# Changing a minibinder against a Staphylococcus aureus epimerase

The target was the putative N-acetylmannosamine-6-phosphate 2-epimerase of Staphylococcus aureus.

Target sequence: MLPHGLIVSCQALADEPLHSSFIMSKMALAAYEGGAVGIRANTKEDILAIKETVDLPVIGIVKRDYDHSDVFITATSKEVDELIESQCEVIALDATLQQRPKETLDELVSYIRTHAPNVEIMADIATVEEAKNAARLGFDYIGTTLHGYTSYTQGQLLYQNDFQFLKDVLQSVDAKVIAEGNVITPDMYKRVMDLGVHCSVVGGAITRPKEITKRFVQVMED

Starting binder sequence: MRELTDPKKYRAAKRVLRYLMELSDNPEYSELYAAAQNPEKAGLTAAEIFALALELVEEAGEEELFARVLENV

Structure prediction before any mutation:
Amino acid sequence: MLPHGLIVSCQALADEPLHSSFIMSKMALAAYEGGAVGIRANTKEDILAIKETVDLPVIGIVKRDYDHSDVFITATSKEVDELIESQCEVIALDATLQQRPKETLDELVSYIRTHAPNVEIMADIATVEEAKNAARLGFDYIGTTLHGYTSYTQGQLLYQNDFQFLKDVLQSVDAKVIAEGNVITPDMYKRVMDLGVHCSVVGGAITRPKEITKRFVQVMED
Amino acid sequence: MRELTDPKKYRAAKRVLRYLMELSDNPEYSELYAAAQNPEKAGLTAAEIFALALELVEEAGEEELFARVLENV
Repeated sequence: MLPHGLIVSCQALADEPLHSSFIMSKMALAAYEGGAVGIRANTKEDILAIKETVDLPVIGIVKRDYDHSDVFITATSKEVDELIESQCEVIALDATLQQRPKETLDELVSYIRTHAPNVEIMADIATVEEAKNAARLGFDYIGTTLHGYTSYTQGQLLYQNDFQFLKDVLQSVDAKVIAEGNVITPDMYKRVMDLGVHCSVVGGAITRPKEITKRFVQVMED
Repeated sequence: MRELTDPKKYRAAKRVLRYLMELSDNPEYSELYAAAQNPEKAGLTAAEIFALALELVEEAGEEELFARVLENV
């Protein structure tokens, strides 16, 4: 079971300046020394490097694009197999109602439960309806990760209206809720924790210096 | 620059727009991202989506990012 507290997302894709399993393992070490209670990471290679470096639970994903689907987070059993091999403690996957490239969501959840019965699963969702469906399917955690990242949630940000979407998710499911996406400042982190999430995942605001740098520079652009 | 197939144009546009959406709240990014996810509903071709994505990249000053995205599609 994931601890209560801050989970730090350590990810840099091939097209980002910091793309390196070595760099991601050092990011995880820095986050650990800063008080993180867990790490979220992309790919078997990064997860293995992180697990060799820090003694923290890891939420694993594999981001892979499929031409005929908009589902790109742990979309098929291929990505699940890679994550099982990584020995991450939690597998996170897109749990939206969007069309998937191969298995249905129900089939993929059953696959994980059969092949890795000791691994917990985290649902990345965009809507309250998707959160309810993920709870019905028995996901251990429900994360707000994809809110604003689907065609039907475009323009929505987690912090809007005092995190109203997050409040709606919390009221709609009994499962453990994880706030992820648009948690940018320590005050936002405190707010989502006070609202009753199990933990919060913060990525770009901690581990993407390009994003952080732009946030400073942009205050001078009027 | 190698010639891009239609699927690669969609992939490149979606990848760069995900980055741009993380950097800024500009509603044009999420609007084009939604169109790239369902181009037939939006009434846009792959070439039109790619050209619009490039315009947004140039306005954002992110040409180097887009070049790296294109290398990886």

Every structure and outcome here reflects a computed picture of the interface, not an experimental measurement.

## Leucine 23 to valine, asparagine 38 to glutamine

Changing binder leucine 23 to valine and asparagine 38 to glutamine made little difference to the calculation. Neither this variant nor the starting design could be placed reliably on the target, so there were no contacts to compare. The starting design remained the parent.

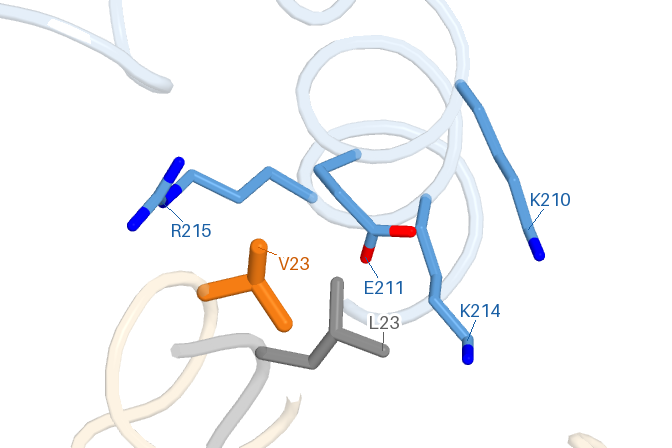
Leucine 23 to valine, with the old side chain gray, the new one orange, and target Lys210, Glu211, Lys214 and Arg215 blue. Here and below, any dashes link polar atoms that lie close in one sampled model; a bond that most other predictions lack is treated as absent in the text.

## Alanine 13 to valine, valine 69 to isoleucine

The pairing of alanine 13 to valine with valine 69 to isoleucine was disfavored by the calculation. The changes added bulk to binder helices 1 and 4, but the placement stayed uncertain and offered no explanation. The parent was kept.

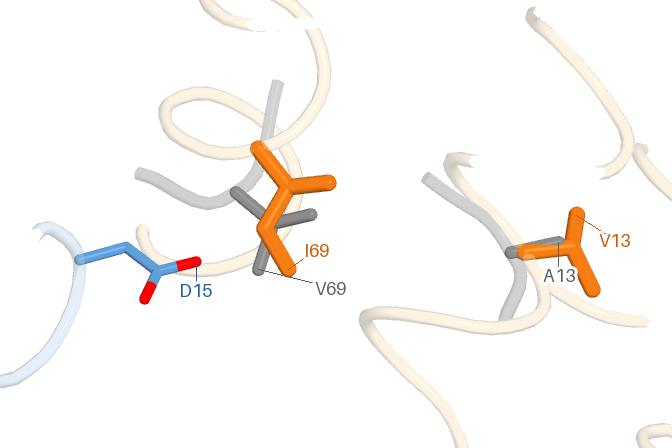
Valine 69 to isoleucine and alanine 13 to valine, with target Asp15.

## Aspartate 25 to proline, leucine 65 to histidine

Aspartate 25 to proline, made with leucine 65 to histidine, was favored, and this variant became the parent. A defined interface now appeared. Binder Pro25, in a loop, rested against target Leu157, while His65 in helix 4 lay against target Asp15 and hydrogen-bonded to its backbone.

Proline stiffens a loop and offers leucine a nonpolar partner, and histidine can make side-chain hydrogen bonds that leucine cannot. Either change could have helped.

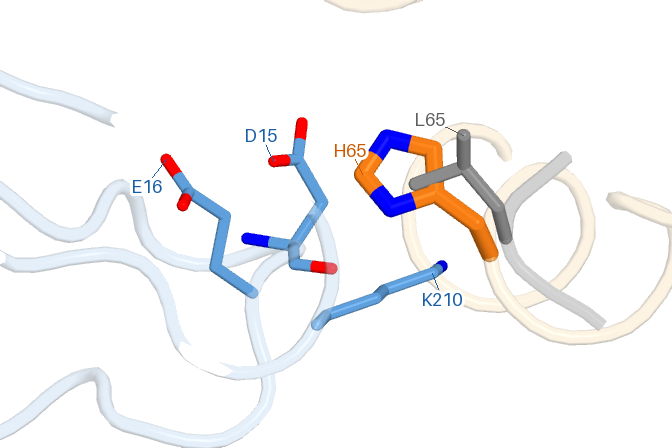
Leucine 65 to histidine, with target Asp15, Glu16 and Lys210.

## Proline 7 to serine, valine 16 to isoleucine

In helix 1, proline 7 to serine and valine 16 to isoleucine were together favored by the calculation and carried forward. Binder Pro7 had only grazed target Asp67, whereas Ser7 hydrogen-bonded to it. Position 16 made no lasting contact in either form.

Binder Arg15 also traded its salt bridge with target Asp65 for bridges to target Asp15 and Glu16, and settled against target Leu13. Better pairing with these acidic loops plausibly contributed, although neither change was tested alone.

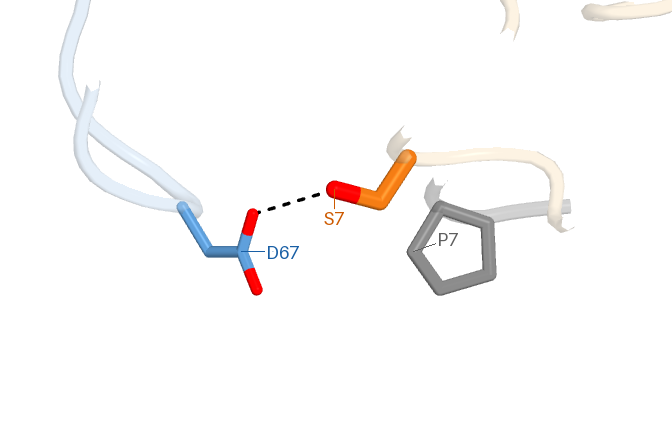
Proline 7 to serine, with target Asp67.

## Alanine 13 to valine, serine 24 to threonine, asparagine 38 to glutamine, glutamate 59 to lysine

A variant combining alanine 13 to valine, serine 24 to threonine, asparagine 38 to glutamine and glutamate 59 to lysine was favored and became the parent. Of the new side chains, only Gln38 reached the target, brushing its Ser151. Binder Pro25 regained its contact with target Leu157, while binder Ser30 lost a hydrogen bond to the backbone of target Gly155. These small differences did not clearly explain the gain or single out one change.

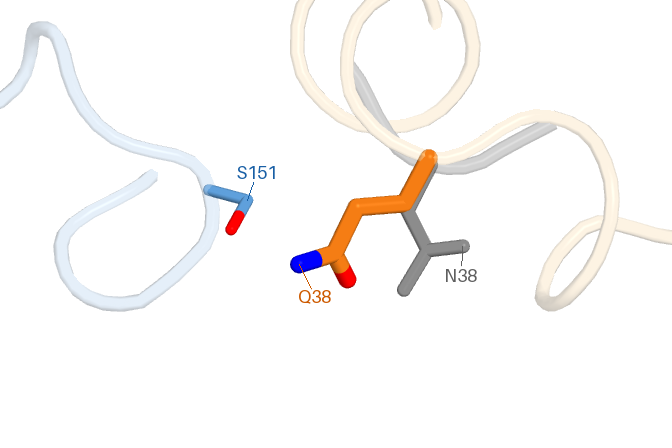
Asparagine 38 to glutamine, with target Ser151.

## Leucine 23 to glutamine, glutamine 37 to asparagine

Leucine 23 to glutamine with glutamine 37 to asparagine was strongly disfavored, and the parent stood. Binder Leu23 in helix 1 had lain against target Glu211 and Lys214, whose carbon stems can accommodate a nonpolar neighbor. Gln23 kept only the Glu211 contact.

In helix 2, Gln37 had touched target Asp70, Thr150 and Ser151, hydrogen-bonding to the Ser151 backbone. The shorter Asn37 instead bonded to target His68, Ser69 and Asp70. The binder shifted, and its Ser7 and Arg11 lost their hold on target Asp67. The new hydrogen bonds apparently did not repay the losses.

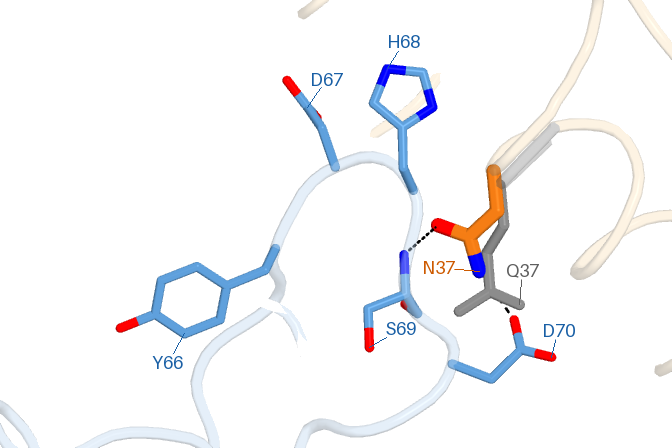
Glutamine 37 to asparagine, with the parent overlaid on the new pose and target His68, Ser69 and Asp70 shown.

## Proline 25 to valine, arginine 68 to asparagine

When proline 25 to valine accompanied arginine 68 to asparagine, the calculation heavily disfavored the variant, and it was dropped. Binder Val25 still met target Leu157. In helix 4, Asn68 still touched target Asp15 but lacked the arginine's hydrogen bond to that backbone. Binder Arg15 also left target Leu13, Asp15 and Glu16 for Asp65.

Removing a positive charge near target Lys210 might have seemed helpful, but a looser grip on the Asp15 loop, or the loss of proline's rigidity, may have mattered more.

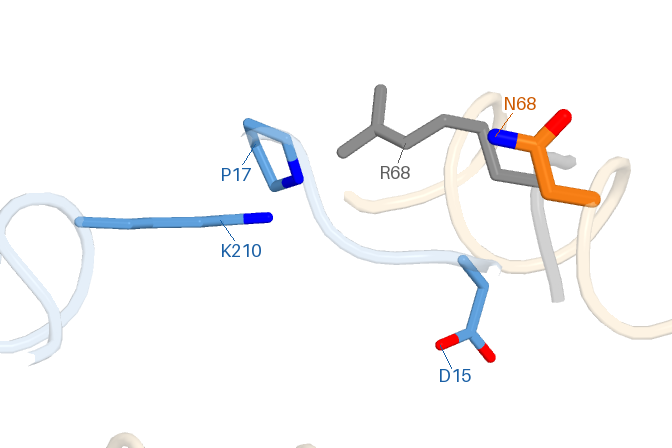
Arginine 68 to asparagine, with target Asp15, Pro17 and Lys210.

## Alanine 47 to aspartate

Alanine 47 to aspartate was neither favored nor disfavored, and was not kept. This helix 3 position had no stable target contact before or after. Elsewhere, binder Thr24 gained a hydrogen bond to target Gln218, while binder Arg18 and Glu22 lost salt bridges to target Asp65 and Arg208, respectively. Some contacts could evidently be exchanged at little cost.

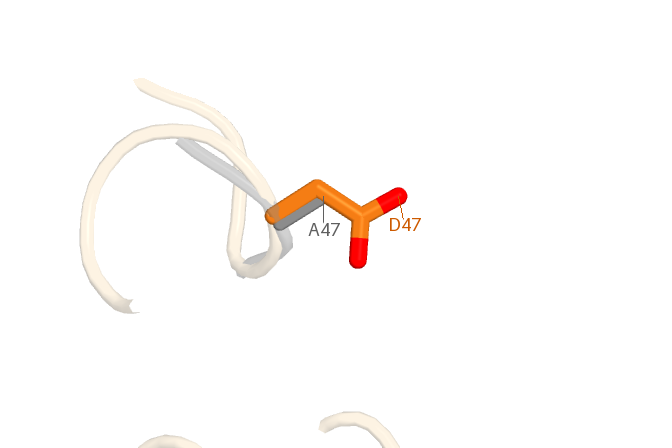
Alanine 47 to aspartate, with no target residue near enough to draw.

## Serine 30 to arginine, histidine 65 to leucine

Serine 30 to arginine plus histidine 65 to leucine was sharply disfavored by the calculation and discarded. Binder Ser30 had rested on target Gln154, and binder His65 had hydrogen-bonded to target Asp15 and Lys210. The variant had no dependable placement. Losing the histidine's bonds was a plausible cause, though the bulky arginine could also have interfered.

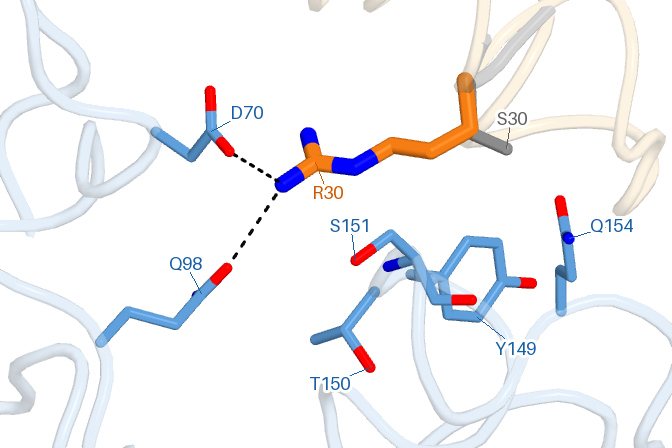
Serine 30 to arginine, with the parent overlaid on the new pose and target Tyr149, Ser151 and Gln154 shown.

## Leucine 23 to asparagine, histidine 65 to phenylalanine

Together, leucine 23 to asparagine and histidine 65 to phenylalanine were strongly disfavored, leaving the parent in place. Again the binder could not be positioned reliably. Phenylalanine retained a ring but lacked the nitrogens to bond with target Asp15 and Lys210, while asparagine removed the nonpolar surface facing target Glu211 and Lys214. The two effects could not be separated.

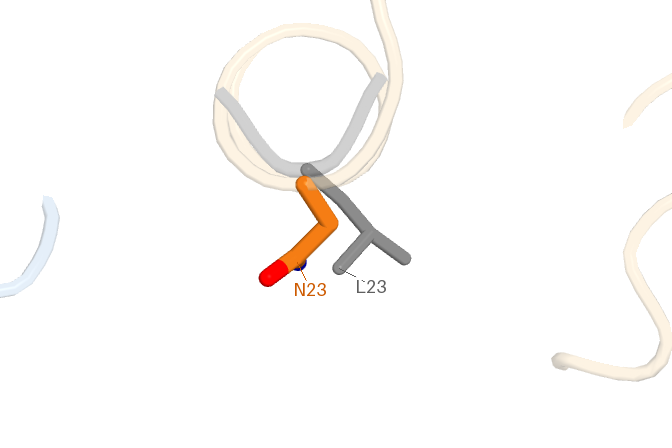
Leucine 23 to asparagine, with the parent overlaid on the new pose and no target residue near enough to draw.

## Glutamine 37 to tyrosine

On its own, glutamine 37 to tyrosine was slightly favored by the calculation, giving a new parent. Binder Tyr37 stayed against target Asp70 but gave up the contacts with Thr150 and Ser151, including the backbone hydrogen bond. Binder Ser30 gained a hydrogen bond to target Gln154, while binder Arg18 and Tyr19 let go of target Asp65 and Lys210. The broad ring and the new bond may have narrowly outweighed these losses.

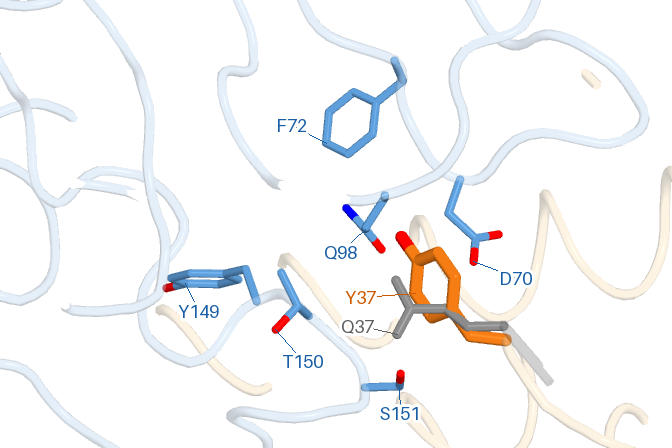
Glutamine 37 to tyrosine, with target Asp70, Phe72, Thr150 and Ser151.

## Tyrosine 37 to glutamine, leucine 52 to alanine, glutamate 58 to arginine, asparagine 72 to leucine

The combination of tyrosine 37 to glutamine, leucine 52 to alanine, glutamate 58 to arginine and asparagine 72 to leucine was heavily disfavored and set aside. No trustworthy placement remained. Binder Gln37 had served nearly as well as tyrosine before, so suspicion fell on the other changes. Binder Asn72 had touched target Ala14. Positions 52 and 58 had no persistent target contact, though trimming Leu52 might have weakened the binder's own fold.

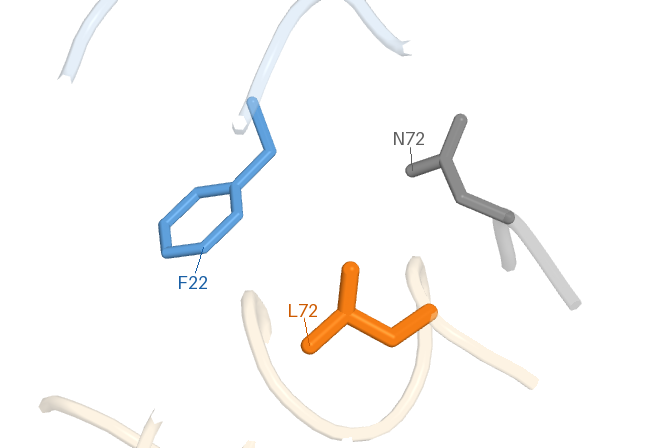
Asparagine 72 to leucine, with the parent overlaid on the new pose and target Phe22 shown.

## Glutamate 22 to aspartate, serine 30 to arginine

Glutamate 22 to aspartate with serine 30 to arginine was disfavored by a wide margin and not retained. Binder Glu22 had formed a salt bridge with target Arg208 and, through its backbone, a hydrogen bond with target Arg215. The shorter Asp22 met target Tyr149 instead, yet remained near the like charge of target Glu211.

Binder Arg30 still touched target Gln154 but hydrogen-bonded to the backbone of target Gly148 instead, and binder Lys14 lost its bridge to target Asp70. Altered reach at either changed position may have been responsible.

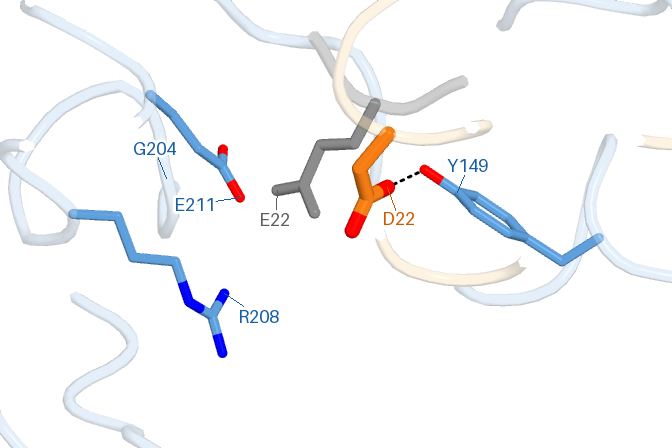
Glutamate 22 to aspartate, with target Tyr149, Arg208 and Glu211.

## Glutamate 62 to tyrosine

The single change of glutamate 62 to tyrosine was strongly disfavored by the calculation, so the parent stayed. Glu62 in binder helix 4 had formed salt bridges with target Lys210 and Lys214. Tyrosine lay against target Glu211 and Lys214 and hydrogen-bonded to the former, but offered no negative charge. The binder moved, breaking the links from its Ser7 and Lys14 to target Asp67 and Asp70. Charge pairing at position 62 probably anchored the whole arrangement.

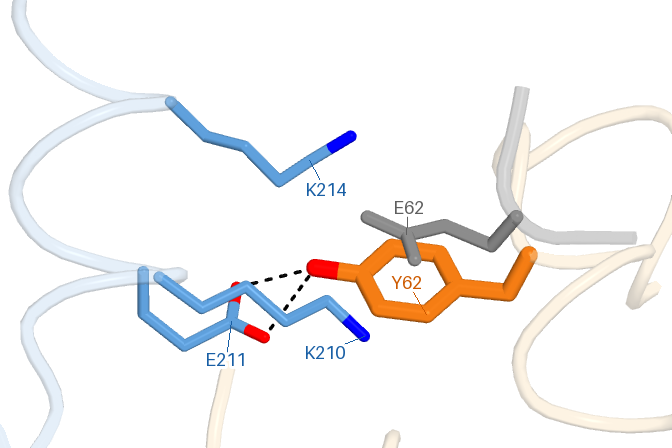
Glutamate 62 to tyrosine, with target Lys210, Glu211 and Lys214.

## Threonine 24 to leucine, glutamine 38 to serine

Two loop changes, threonine 24 to leucine and glutamine 38 to serine, were jointly disfavored and not adopted. Binder position 24 only skimmed target Gln218 in either form. Binder Gln38 had sat against target Ser151, which the shorter serine scarcely reached. Salt bridges from binder Lys14 and Glu22 to target Asp70 and Arg208 also disappeared, possibly adding to the cost despite new contacts elsewhere.

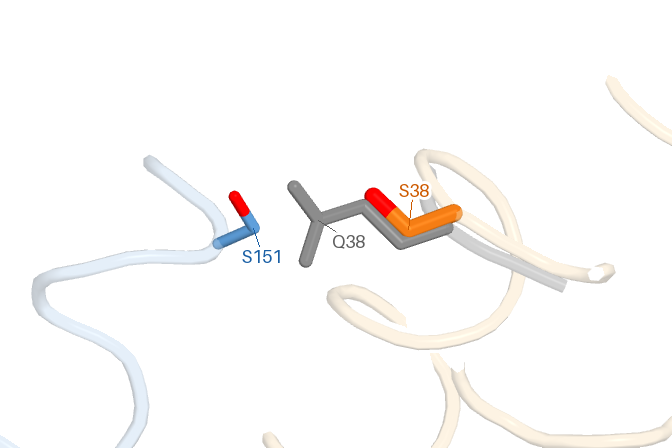
Glutamine 38 to serine, with target Ser151.

## What this target wants from a binder

The best design was the variant that introduced glutamine 37 to tyrosine, having inherited Ser7, Val13, Ile16, Thr24, Pro25, Gln38, Lys59 and His65. The calculation greatly favored it over the start, although confidence in its predicted interface was moderate.

Final binder sequence: MRELTDSKKYRAVKRILRYLMELTPNPEYSELYAAAYQPEKAGLTAAEIFALALELVEKAGEEEHFARVLENV

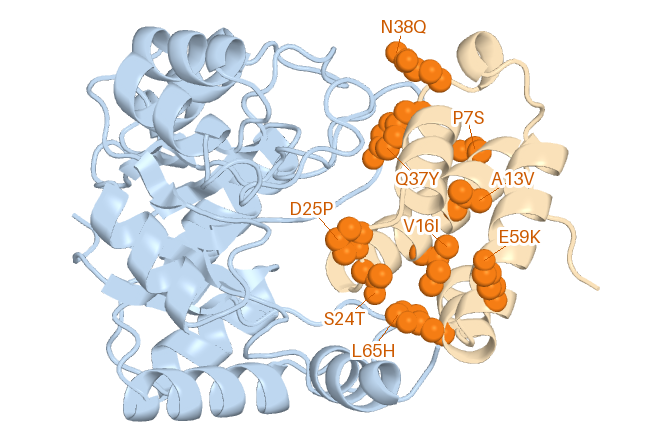
The final complex, with the target pale blue, the binder pale orange and side chains that differ from the start as orange spheres.

The predictions favored an acidic side chain at binder position 62, facing target Lys210 and Lys214, and slightly preferred tyrosine to glutamine at 37. Single changes supported both conclusions.

Evidence from combined changes was less direct. It favored binder His65, Arg68 and Arg15 as polar partners for the target's Asp15 loop, and a hydrogen-bonding Ser7 beside target Asp67. It also supported nonpolar Leu23 against target Glu211 and Lys214, rigid Pro25 on target Leu157, a small Ser30 by target Gln154, and the reach of binder Glu22 and Gln38.

The predictions argued against losing the charge at binder position 62 and, more tentatively, against polar residues at 23, nonpolar ones at 65, arginine at 30, and shorter side chains at 22, 37, 38 or 68.